Client: How does a small, soluble protein grip a surface made largely of greasy helical side chains, with charged residues among them? My target is a winged helix-turn-helix transcriptional regulator from Alphaproteobacteria, possibly a single domain of it.

Target sequence: MAAEFLKTLANPNRLIILGRLMKGELCVSDLEKKLDISQSALSQHLSKMRGQGILSRRRDRQQIFYSISDKRVEKFMDLTSELFSKK

Starting minibinder, 92 residues: SREDYSEIRKLILKIIEAVEEAPGGGVNEEILEEILEDAQEIKKIARRIRKARKEGDEEEEDKLLRELVKAIARFLQHLAELIEEAAEKKSS

Backbone model:
Amino acid sequence: MAAEFLKTLANPNRLIILGRLMKGELCVSDLEKKLDISQSALSQHLSKMRGQGILSRRRDRQQIFYSISDKRVEKFMDLTSELFSKK
Amino acid sequence: SREDYSEIRKLILKIIEAVEEAPGGGVNEEILEEILEDAQEIKKIARRIRKARKEGDEEEEDKLLRELVKAIARFLQHLAELIEEAAEKKSS
Repeated sequence: MAAEFLKTLANPNRLIILGRLMKGELCVSDLEKKLDISQSALSQHLSKMRGQGILSRRRDRQQIFYSISDKRVEKFMDLTSELFSKK
Repeated sequence: SREDYSEIRKLILKIIEAVEEAPGGGVNEEILEEILEDAQEIKKIARRIRKARKEGDEEEEDKLLRELVKAIARFLQHLAELIEEAAEKKSS
């Protein structure tokens, strides 16, 4: 559902998470350092986006990494960047 | 400018297509106008960020980045409303 998809993305913290992940996967500790929210709030955002298929999770030793797995999200972030580019 | 509005409108419609739900010809023009205004505000904030970055004003840049993310969230909320209303209009 496109409207529900957009409402998931209509959150400042989730947009920051997605923007950081556009450059590649990041571990939870790196994301936590870049956000001004509680660890539990971060966990809730990551869990919600993973449950919707927006993010994938990968465990490597004692670290958990997240990456964008939804091609619509990648297209959306690219088009949004183009829309707000200098030109 | 009028050319900026035309390009923004085209890109907004492309964004809607990218999420696999085309609105067709029945979009609510009032909501679309709000989205276009949101897009212009975001572009204004982006220009201010570039200026703050050029001047080395890290505190102003941080403030503007927080404003930018909030403005993008508002833009997305309105875009979701456009799609929902188009779906309601189609069913009636």

Consultant: It must cover nonpolar surface while leaving charges with water or a partner. The starting binder lays its first helix against target F76, L79 and L83, and its third along target A2 to I16. All structures and binding effects here are computed predictions, not laboratory measurements. Each step is compared with the baseline, the best design so far.

Client: What does I42→K + A73→I do?

Consultant: It is predicted to be harmful. Binder I42 originally rests on target F84, and binder A73 against target A10, N11 and P12. The mutant has no reliable bound structure, so contacts cannot show which mutation is responsible.

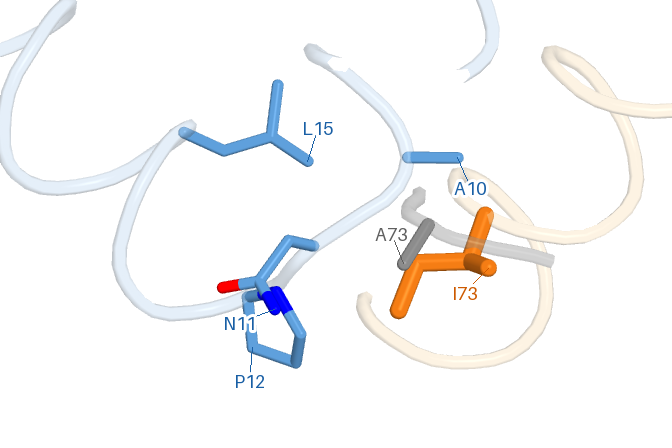
A73→I is shown near target A10, N11 and P12, with the old side chain gray, the new one orange and target residues blue. In every panel, a dashed line is a polar contact in that particular model; the description keeps to bonds found in a majority of the models.

Client: And V19→L + R50→E?

Consultant: The pair is predicted to be harmless, but without a gain the baseline stays. Leucine in the first helix keeps target F5 and trades target A2 for L6. In the second helix, glutamate gives up arginine's contact with target K86, which appears dispensable.

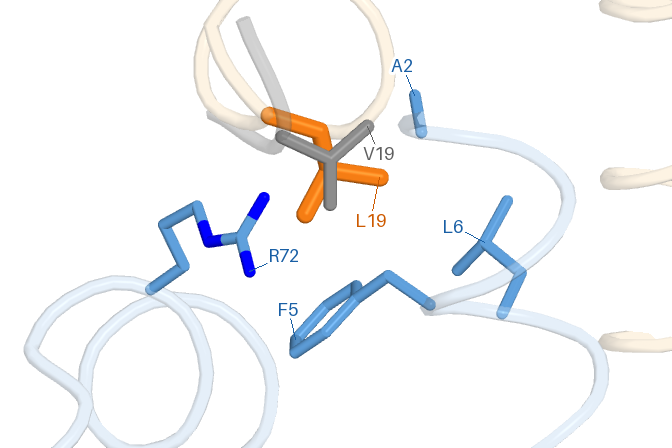
V19→L is shown beside target A2, F5 and L6.

Client: What about E20→R + Q77→R?

Consultant: These are predicted to be harmless. Loop position 20 loses a glancing contact with target R72, and third-helix position 77 still only brushes target A10. Neither arginine finds a firm partner.

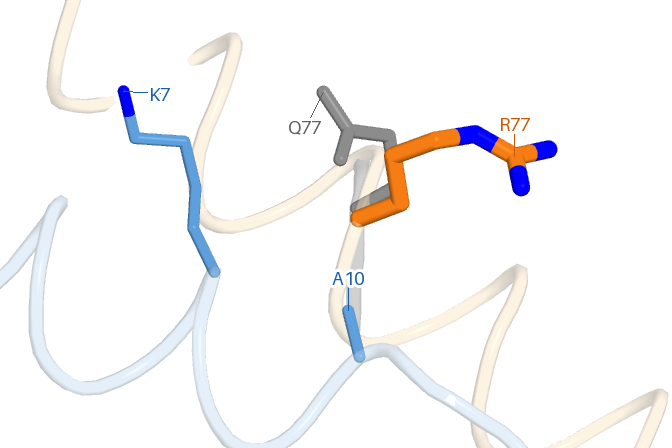
Q77→R appears with target K7 and A10.

Client: How does L11→V + V69→Y fare?

Consultant: The predicted effect is neutral. Valine in the first helix keeps target L83 and adds target L79. Tyrosine in the third meets target P12, L15 and I16 just as valine does, so its extra bulk reaches nothing new.

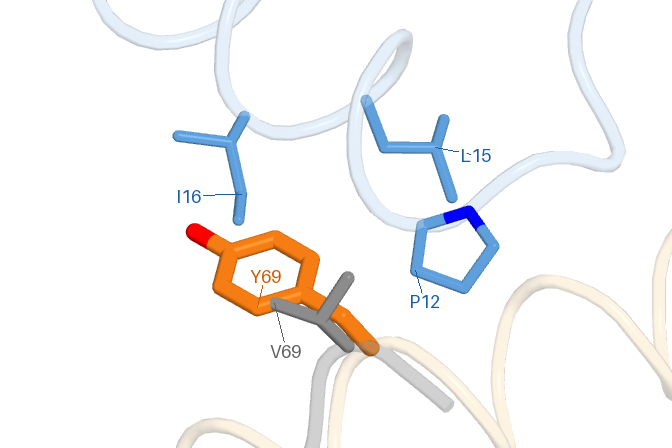
V69→Y is drawn with target P12, L15 and I16.

Client: What happens with A80→R?

Consultant: That is predicted to be harmful. This third-helix alanine lies against target A3 and K7. A long, positive arginine might crowd them or repel the lysine, though no dependable complex is available to check.

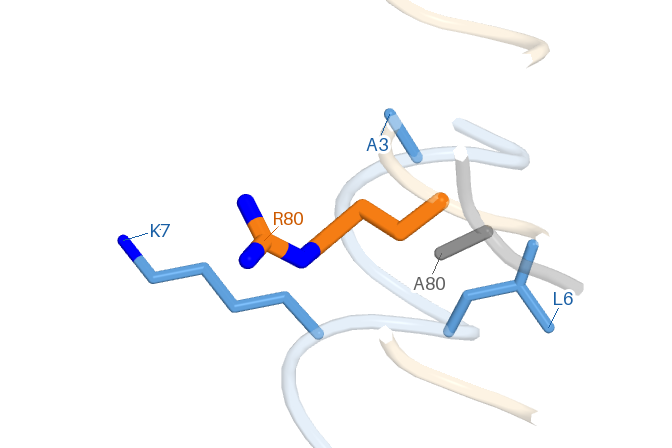
A80→R is shown near target A3, L6 and K7.

Client: And I15→R?

Consultant: It is predicted to be harmless. This first-helix position keeps target L79, loses target F76 and brings a positive charge near target K75, while binder A80 loses target K7. Arginine's hydrocarbon stem may partly stand in for isoleucine.

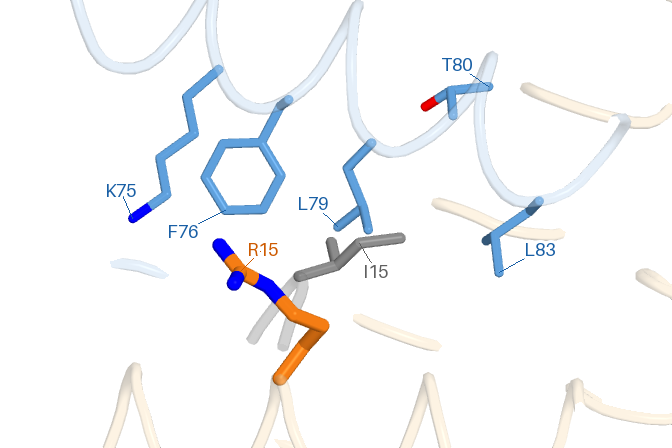
I15→R appears beside target K75, F76 and L79.

Client: What of E20→N + A80→R?

Consultant: The combination is predicted to be harmful. Binder E20 only grazes target R72 beforehand, and the mutant cannot be placed reliably. Arginine at 80 is the likelier cause, since it is a setback by itself.

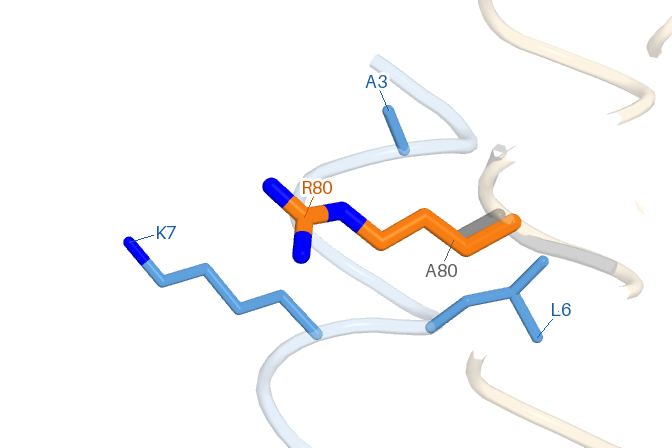
A80→R is drawn with target A3, L6 and K7.

Client: And E20→Y alone?

Consultant: Harmless, by the prediction. The faint contact with target R72 goes and the ring finds no lasting replacement, suggesting that this position contributes little.

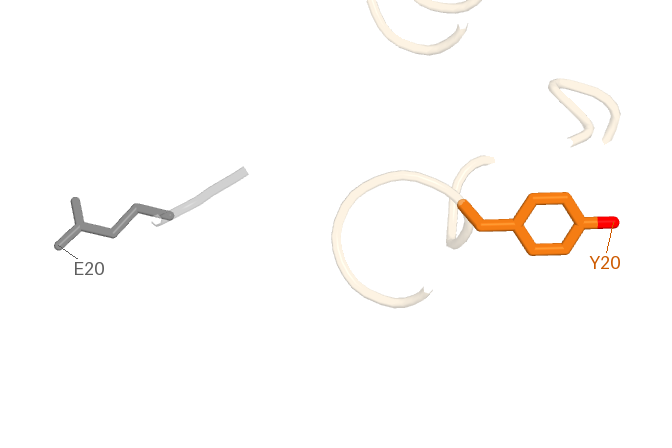
E20→Y is shown with the old binder laid onto the new pose and no target residue near enough to draw.

Client: What does K70→L + A73→K do?

Consultant: It is predicted to be harmful. Binder K70 originally skims target P12, while binder A73 nestles against target A10, N11 and P12. No trustworthy complex emerges. Both larger residues at 73 accompany setbacks, hinting at limited room, but neither is tested alone.

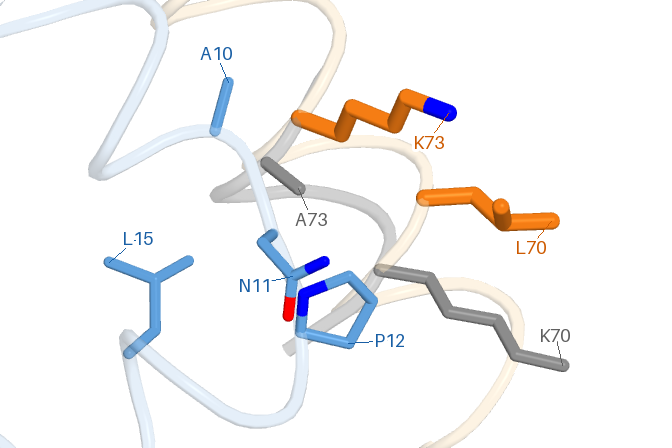
K70→L + A73→K appears with target A10, N11, P12 and L15.

Client: How about L11→Y + I49→L?

Consultant: This is predicted to be helpful and becomes the baseline. Tyrosine retains target L83, and nearby binder K14 gains target L79. Position 49, in the second helix, has no stable target contact either way. The broad ring may cover the nonpolar patch better, but the two mutations are not separated.

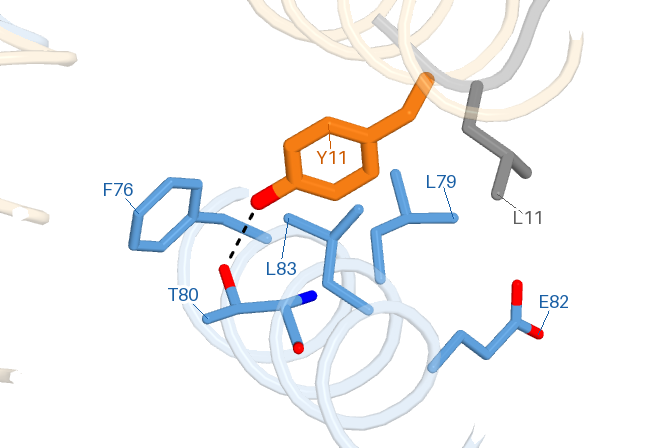
L11→Y is shown with target L79, T80 and L83.

Client: And L76→F on that baseline?

Consultant: It is predicted to be helpful and is carried forward. This third-helix position keeps target L9, A10, L15 and F76 and now reaches target T80. Binder K70 also gains target P12, and binder L79 gains target F76. The ring plausibly fills more of the hydrophobic space between the target's helices.

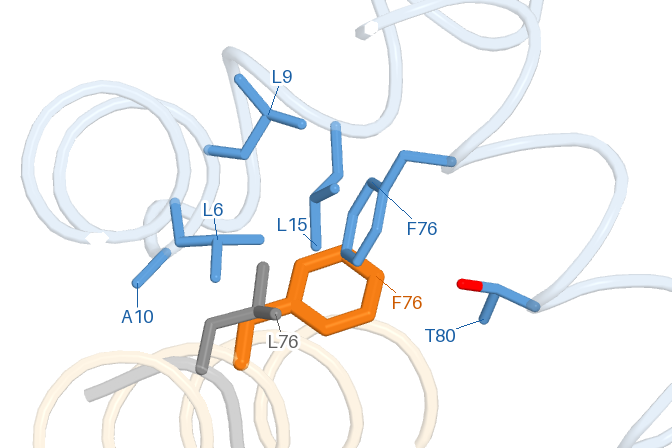
L76→F is drawn among target L9, A10, L15, F76 and T80.

Client: What about E21→L + A73→G?

Consultant: The predicted effect is harmful. Binder E21, in a loop, hydrogen-bonds to the backbone of target A2, which a leucine side chain cannot do. Glycine removes the methyl group resting on target A10, N11 and P12, leaving only faint contacts. Either loss could matter.

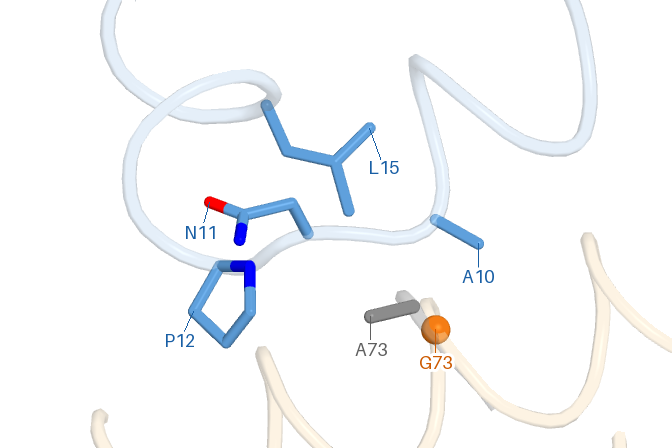
A73→G appears near target A10, N11, P12 and L15.

Client: And E21→Y + I42→K?

Consultant: Together they are predicted to be harmful. Lysine still touches target F84, but puts a charge by that ring, and tyrosine at 21 loses the bond to target A2. Binder Y11 also loses a hydrogen bond it makes to target T80 in the baseline. New contacts, including binder K43 with the backbone of target L83, apparently do not compensate.

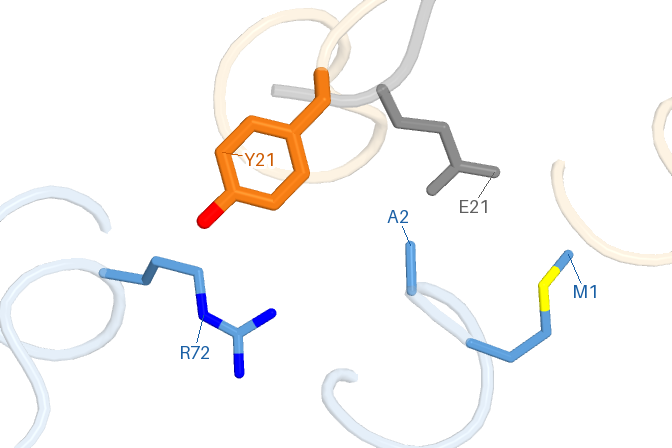
E21→Y is shown with target M1, A2 and R72.

Client: How does D4→S + V19→A fare?

Consultant: It is predicted to be very helpful and becomes the baseline. Valine at 19 touches target A2, F5 and R72, whereas alanine touches target A2 and F76. Binder A18 also gains target F76, while the binder's own F76 trades that residue for target L6. A smaller side chain may let the first helix settle closer. Position 4 has no steady target contact, but its contribution cannot be excluded.

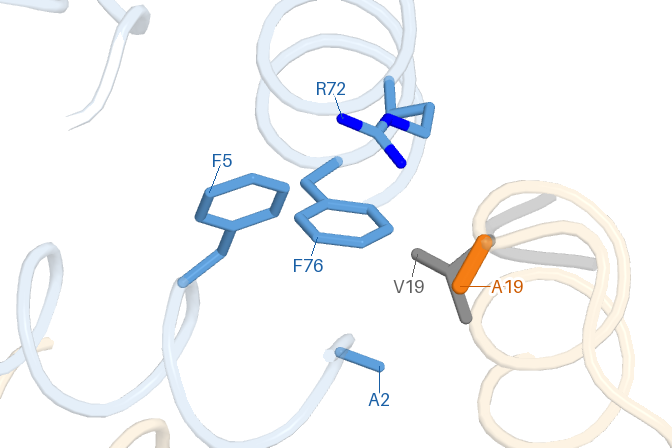
V19→A is drawn beside target A2, F5, R72 and F76.

Client: What happens with Y11→D + K14→R?

Consultant: That is predicted to be very harmful. Tyrosine covers target L79, T80 and L83 and hydrogen-bonds to the threonine. Aspartate keeps only target L83, although it adds a salt bridge to target K86. Arginine at 14 leaves target L79 and approaches that same positive lysine. Lost packing and repulsion probably outweigh the new bridge.

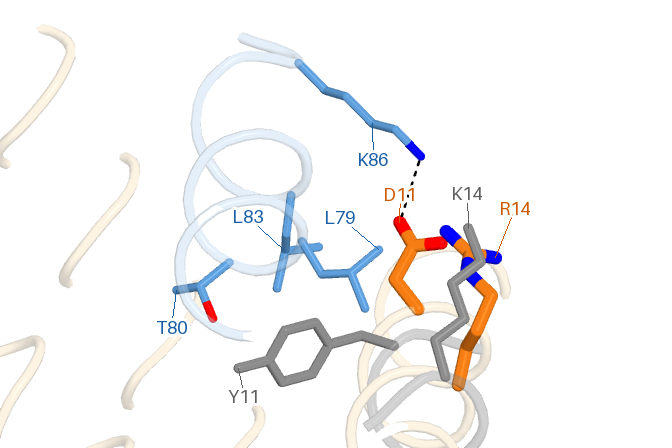
Y11→D + K14→R appears with target L79, T80, L83 and K86.

Client: And A80→N?

Consultant: Strongly harmful, the prediction says. Asparagine touches target A3, L6 and K7 just as alanine does, and binder E7 loses target L83, so the contacts hardly explain so large an effect. Taken with arginine, it suggests that this spot tolerates larger, polar side chains poorly.

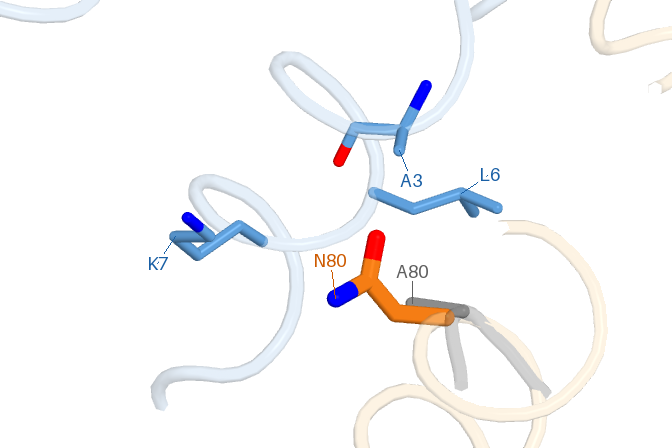
A80→N is shown against target A3, L6 and K7.

Client: What about V69→T + F76→W?

Consultant: The pair is predicted to be very harmful. Threonine keeps target P12 and I16 but brings a hydroxyl to a greasy patch. Tryptophan loses target L15 and hydrogen-bonds to target T80, while binder Y11 loses its own bond there and its contact with target L79. The larger ring may disturb the tyrosine, though either mutation could be responsible.

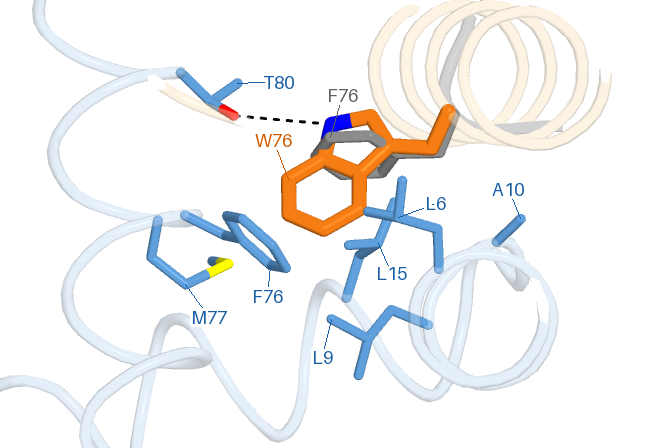
F76→W is drawn among target L6, L9, L15, F76 and T80.

Client: And F76→V + Q77→M?

Consultant: It is predicted to be harmless, and the baseline stays. Valine loses target L15 and T80 but gains target F76, while methionine lies against target K7 and A10, which glutamine only brushes. That added packing may offset the loss of the ring.

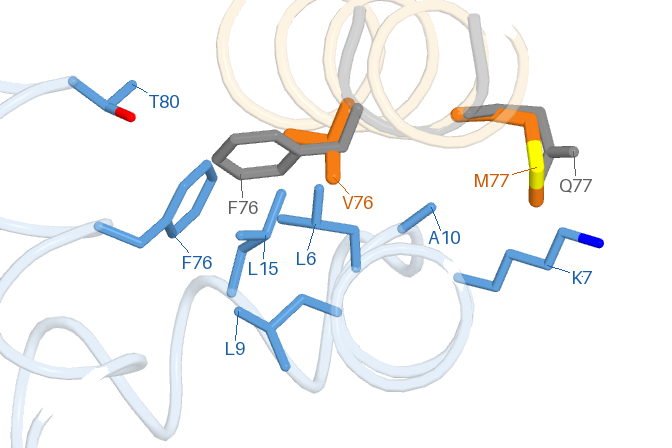
F76→V + Q77→M appears with target K7, A10, L15, F76 and T80.

Client: Which design comes out best?

Consultant: The one carrying D4→S + L11→Y + V19→A + I49→L + L76→F. It is predicted to be far better than the start, with a confidently modelled interface.

Final sequence: SRESYSEIRKYILKIIEAAEEAPGGGVNEEILEEILEDAQEIKKIARRLRKARKEGDEEEEDKLLRELVKAIARFFQHLAELIEEAAEKKSS

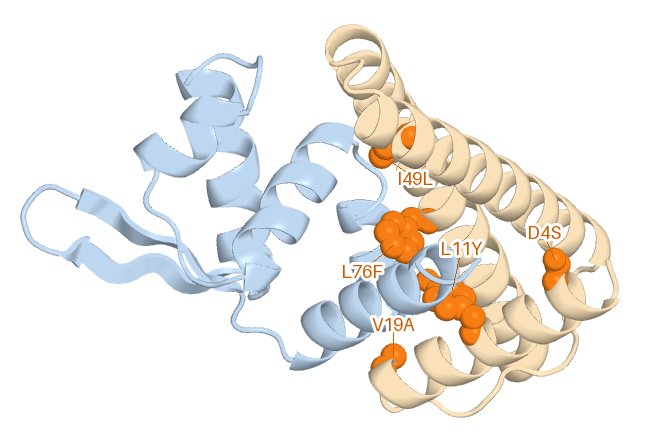
The final complex shows the target in pale blue and the binder in pale orange, with side chains that differ from the start as orange spheres.

Client: So what does this target want from a binder?

Consultant: The predictions favor broad hydrophobic side chains where there is room, and alanine where the fit looks close. On the first helix, that means tyrosine at 11 over target L79, T80 and L83, and alanine at 19 by target A2 and F76. On the third, phenylalanine beats leucine at 76, though valine serves when paired with methionine at 77. Alanine is favored at 73 and 80, and valine or tyrosine fits at 69.

Around that core, binder I42 meets target F84, binder E21 hydrogen-bonds to the target's N-terminal backbone, and binder R66 and E84 form modelled salt bridges with target D36 and K7, respectively.

The clearest thing to avoid is a larger, polar residue at 80. On the weaker evidence of paired mutations, the predictions also disfavor replacing binder A73 or E21, aspartate at 11 with arginine at 14, lysine at 42, and tryptophan at 76 with threonine at 69.